The target was a phosphotransferase from Desulfovibrionaceae.

Target sequence: MSDAVFNEQAFYSHLGGDTELGAEILKVYMVDAPARAKALAEALTSDDKDLAVKYSHALKGISATIRANSMALIAERIEQVSRKGDLESARTYMPEVETELEAVLEAVQNYLNK

Starting minibinder: SSERRQREIRRLFRALVADLLELRRRGGPSEELEREIARLAEQLKELGADAEFARDIVDGFIAPQ

The two are predicted to dock like this:
């Protein structure tokens, strides 16, 4: 669902209607989300549990902030299995991260272009 | 009561986001801002906001430690 990708109404409501502050944080997300996803992929490739937990947790946090709920959920799953040391399962979720990242960035960019 | 609590949560969340953006704008550590961010996150937790949510926000925007 498009609201699960980026729930702009919930995000806007959380900011009390402050569209200027909202745009600023979304622009940060446009930079940070790809960086966190790349770092997570690299950590999983390197079999680095601690970094996988760190970057999946960070990706979850920035996604939840803007109400990108689907991405936040995917990142949470990766974080959970990574904490258990199951990086093989974590790697199986990375295609979902890549697909969802494209969707979120498109949705956020469309919102910012309004 | 409940409406007042929700208004307070929104106000604290706005303040938290503004401080995180300011911290990022400075490009370096700020003990003052980090202390205020921690205080705001604690106040959100006390008002019944999801404590994991507030911490996730802080951790997501401040470089992973």
């Amino acid at each position: 669902m498009s609201d699960a990708v980026f729930n702009e109404q919930a995000f806007y409501s959380h900011l009390g209607g402050d569209t200027e502050l909202g745009a600023e944080i979304l622009k940060v997300y446009m930079v940070d989300a790809p960086a966190r996803a790349k770092a997570l992929a690299e950590a999983l490739t390197s079999d680095d549990k601690d970094l996988a937990v760190k970057y999946s947790h960070a990706l979850k946090g920035i996604s939840a902030t803007i109400r990108a709920n689907s991405m936040a959920l995917i990142a949470e799953r990766i974080e959970q299995v990574s904490r258990k040391g199951d990086l093989e399962s974590a790697r199986t979720y990375m295609p979902e991260v890549e697909t969802e990242l494209e969707a979120v960035l498109e949705a956020v960019q469309n919102y910012l272009n309004k | 009561s409940s409406e007042r609590r929700q208004r307070e949560i929104r106000r604290l969340f706005r303040a938290l986001v503004a401080d995180l953006l300011e911290l990022r704008r400075r490009g370096g550590p700020s003990e003052e801002l980090e202390r205020e961010i921690a205080r705001l996150a604690e106040q959100l937790k006390e008002l019944g906001a999801d404590a994991e949510f507030a911490r996730d926000i802080v951790d997501g925007f401040i470089a992973p430690q």

All structures and binding changes here were computed by a model, not measured.

The first candidate, F61L, seemed to help predicted binding. On the binder's third helix, F61 had rested against the target's I25, V28, I62 and T65, whereas leucine reached only V28. Binder helix 1 also gave up some packing, but the binder's D56 gained a backbone hydrogen bond to target T65 and a salt bridge with target R67. The smaller side chain may have let helix 3 settle differently. This became the parent sequence.

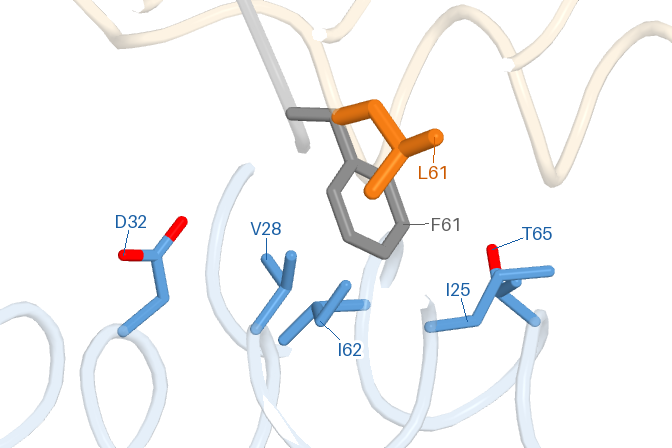
F61L, with the old side chain in gray, the new one in orange, and target residues I25, V28, I62 and T65 in blue. Only one of the repeated predictions is pictured each time, with dashes for its possible hydrogen bonds; the text counts only contacts that most of the models share.

Carrying L21I/I57Q/Q65W, the binder was predicted to bind far worse than the parent sequence. Its L21 had grazed target E24 and V28, its I57 had brushed target T65, and its Q65 had made a backbone hydrogen bond to target K54. The model could not place the candidate reliably, so there were no new contacts to explain the drop.

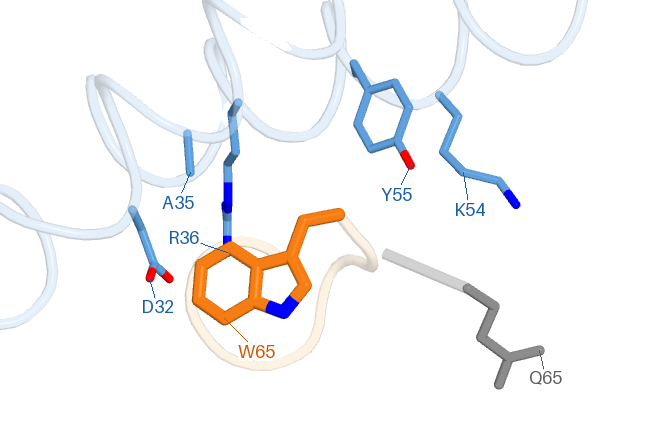
Q65W laid onto the parent's pose, near target R36, K54 and Y55.

Per the model, L21R/G60R/Q65D moved binding downward. The binder's G60 had formed a backbone hydrogen bond to target R36, while arginine leaned on target G61 instead. Neither of the other new side chains found a steady partner. The binder shifted, losing its V17 packing and the salt bridge from its R24 to target D32.

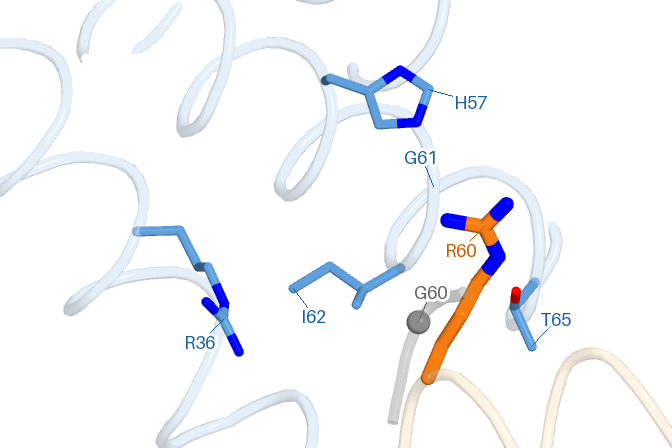
G60R among target R36, H57, G61, I62 and T65.

The edit F53H appeared to hurt predicted binding badly. On helix 3, the phenylalanine had nestled against target H14, L15 and R67, and with histidine no dependable pose emerged. That patch probably needs a larger, greasier ring than histidine offers.

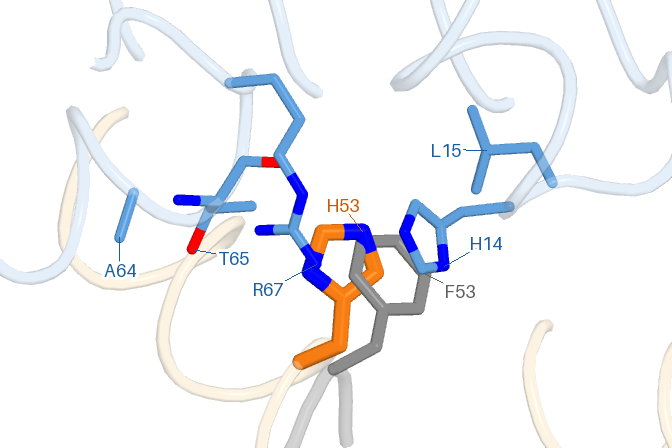
F53H laid onto the parent's pose, beside target H14, L15 and R67.

With S2A/G60S/I62S, the binder was expected to bind far worse than the parent sequence. Its S2 had no steady partner, but its G60 and I62 both met target R36, the latter only lightly. Disturbing the end of helix 3 was a plausible cause, though the new pose was too uncertain to tell.

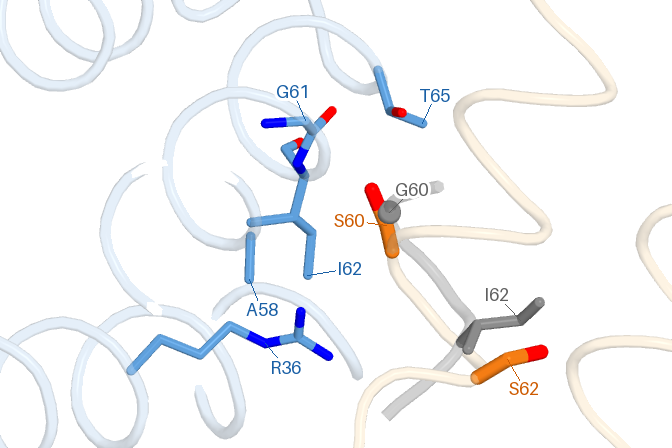
G60S and I62S near target R36, A58 and G61.

After R10Q/A51P/I57V, computed binding rose sharply. On helix 1, glutamine stayed against target G16 but moved the arginine's hydrogen bond from that residue's backbone to the backbone of target S13. Valine packed against target T65, which isoleucine had only skimmed, while binder position 51 remained off the interface. The binder's R25 gained a salt bridge with target E24, and its F13 and R14 added packing, although its D56 lost its bonds to target T65 and R67. No single edit could claim the credit, and all three entered the parent sequence.

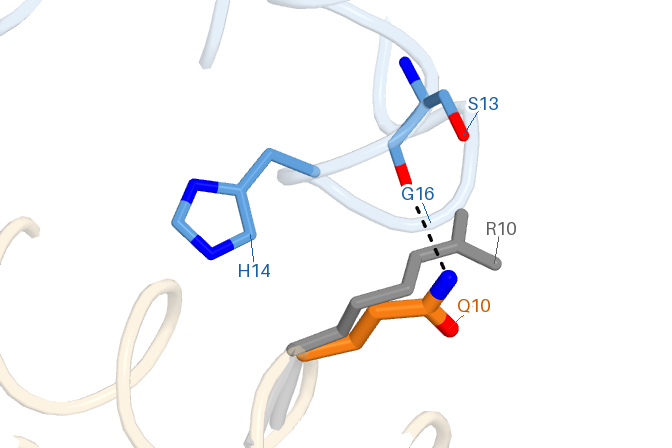
R10Q near target S13, H14 and G16, with the old binder laid onto the new pose.

R25F/G60Y/Q65Y looked very harmful to predicted binding. Phenylalanine could not keep the salt bridge to target E24, and the binder's last residue let go of target K54. Tyrosine at position 60 pressed on target G61 and I62 in place of glycine's bond to target R36. The pose shifted, perhaps to make room for that ring.

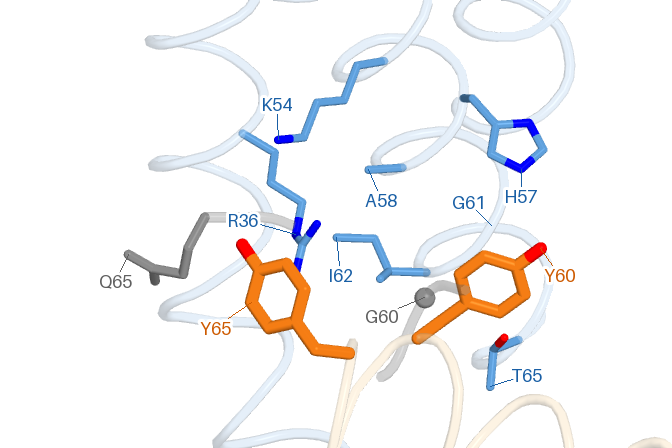
G60Y and Q65Y with target R36, K54, G61 and I62.

Carrying K45V, the binder was predicted to bind better, and it became the parent sequence. Neither lysine nor valine at this helix 2 position held a steady contact with the target, so the effect was presumably indirect. In a shifted pose, the binder's Q6 reached target G16, and its Q10 moved its hydrogen bond from target S13 to G16 and touched target D18. Its F13 and R14 gave up some packing.

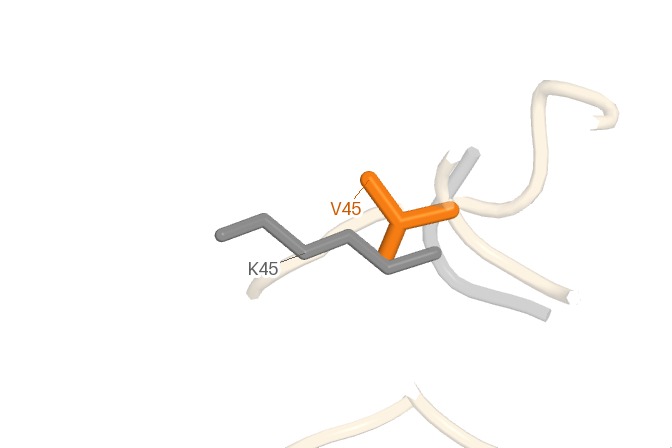
K45V, with the old binder laid onto the new pose and no target residue close enough to draw.

Per the model, F13V lowered binding. The helix 1 phenylalanine had sat against target L15, whereas valine only just reached target H14 and L15. The pose moved, undoing the new contacts of binder Q6 and Q10. Valine was likely too short to hold this stretch of helix in place.

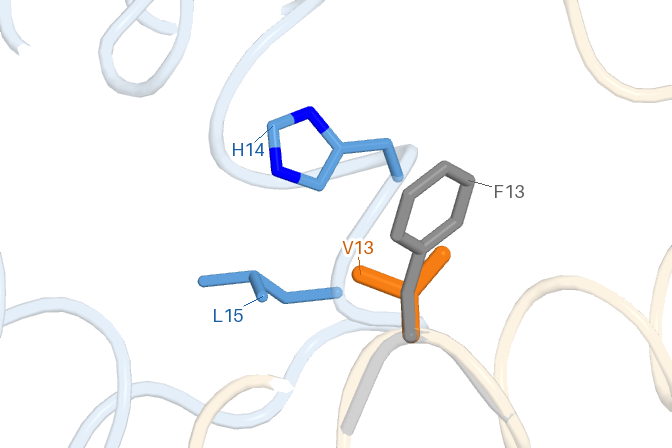
F13V beside target H14 and L15, with the old binder laid onto the new pose.

Q6R/A41K/P64V seemed not to matter for predicted binding and was not kept. Arginine added a hydrogen bond to the backbone of target G16, and lysine on helix 2 found no partner. In the binder's tail, valine kept proline's contacts with target K54, Y55 and A58 but not R36. The binder's D59 and I62 also lost hydrogen bonds, so gains and losses may have cancelled.

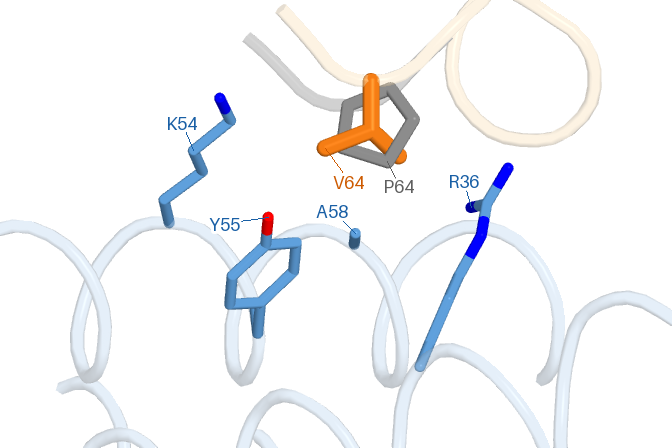
P64V with target R36, K54, Y55 and A58.

With L21V, the binder was modelled as binding far worse than the parent sequence. Its helix 1 leucine had only brushed target E24 and V28. Valine packed against E24, but the pose shifted and binder Q6 and Q10 lost contacts with the target loop holding G16 and D18. Leucine may have mattered more for seating the helix than for its own light touch.

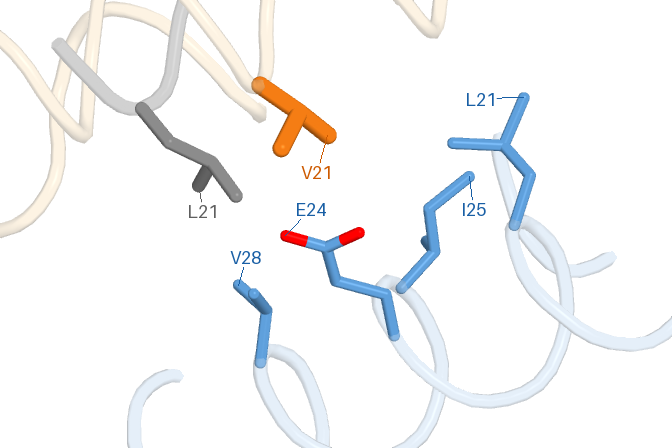
Binder edit L21V facing target L21, E24, I25 and V28.

Computed binding moved neither up nor down after D19T. This helix 1 position had no steady target contact before or after, and the parent sequence stayed as it was.

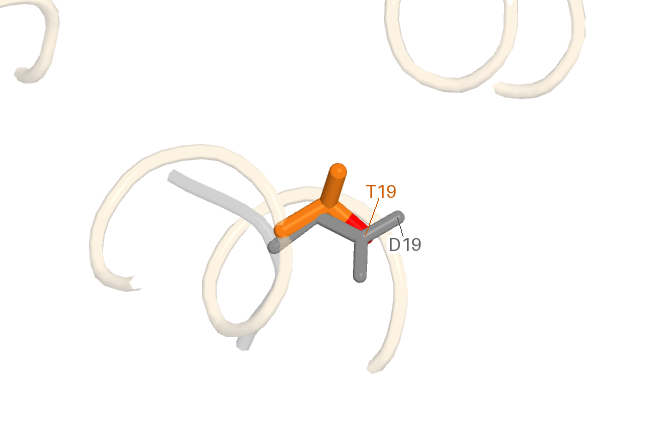
D19T, with no target residue close enough to draw.

L21R/F53Q/G60Y appeared to damage predicted binding severely, leaving no trustworthy pose. The edits put a charge where leucine had grazed target E24 and V28, removed the ring lying against target F11, H14, L15 and R67, and replaced the glycine bonded to target R36. Any of them could have contributed.

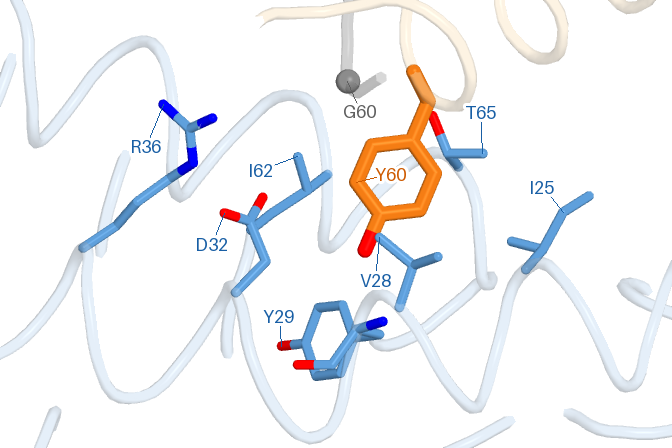
G60Y among target V28, D32, R36, I62 and T65.

Carrying D59M/G60N/I62T, the binder was predicted to bind far worse than the parent sequence. Its D59 had hydrogen-bonded to target H57, a job methionine is poorly suited to, and its G60 and I62 had made backbone hydrogen bonds to target R36. The model could not settle on a pose, so the blame could not be divided.

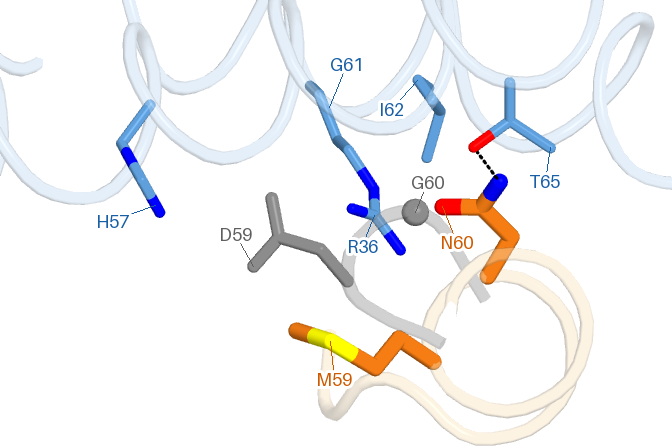
G60N and D59M near target R36, H57 and G61.

Per the model, S2A/L20I/V57M moved binding downward. Binder positions 2 and 20 stayed off the interface, and methionine met target T65 as valine had. The binder's Q65 gained a backbone hydrogen bond to target K54, but its D59 and I62 lost their bonds to target H57 and R36. The longer methionine may have nudged helix 3, though it was not tested alone.

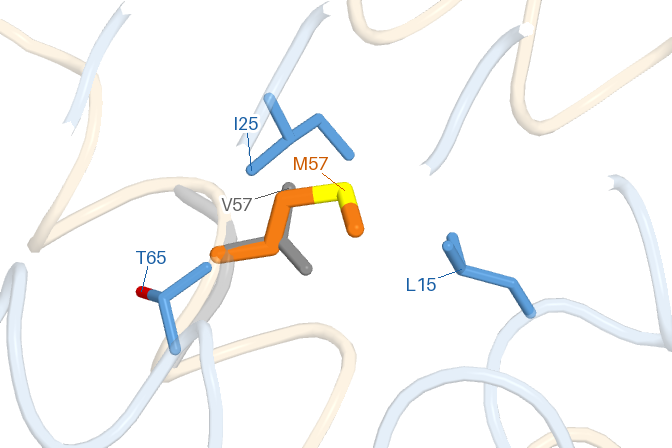
V57M with target L15, I25 and T65.

E46A seemed to make no difference to predicted binding and was not carried forward. Neither glutamate nor alanine at this helix 2 position steadily engaged the target.

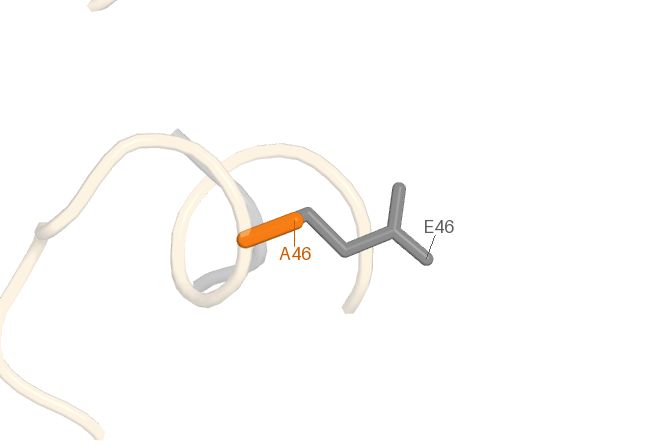
E46A, with no target residue near enough to be shown.

The best design combined R10Q/K45V/A51P/I57V/F61L. It was predicted to bind far better than the starting minibinder, with a confidently modelled interface.

Final sequence: SSERRQREIQRLFRALVADLLELRRRGGPSEELEREIARLAEQLVELGADPEFARDVVDGLIAPQ

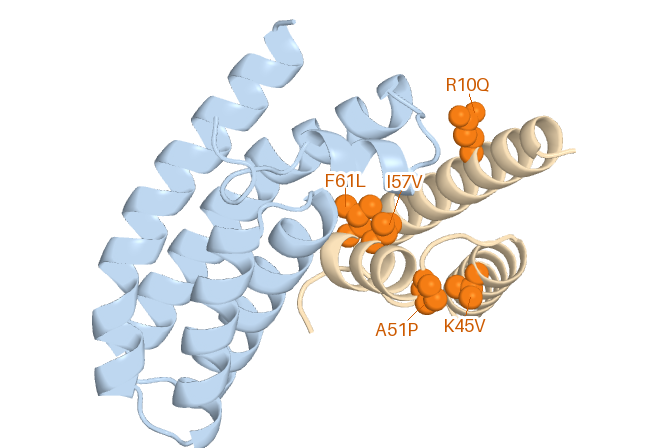
The whole final complex, with the target in pale blue, the binder in pale orange, and side chains that differ from the start as orange spheres.

The predictions favored a binder that gripped this target with helices 1 and 3. On helix 1, that meant polar side chains at positions 6 and 10 beside target G16, a large hydrophobic residue at 13 against target L15, and valine at 17 against target L21 and I25. Positive charges answered the target's acids, with binder R14 pairing with D18 and E20, and binder R24 with D32.

On helix 3, they favored phenylalanine at 53 for the target's F11, H14, L15 and R67 patch, and modest aliphatic side chains at 57 and 61 for target T65 and V28. Binder aspartates at 56 and 59 met target R67 and H57. The binder's G60 and I62 made backbone hydrogen bonds to target R36, and its P64 rested by target K54, Y55 and A58.

The edits to avoid, by these predictions, were a polar residue at binder position 53 and valine at 13 or 21. Every candidate that replaced the binder's L21 or G60 fared worse, so both looked worth keeping, although the glycine was never changed on its own.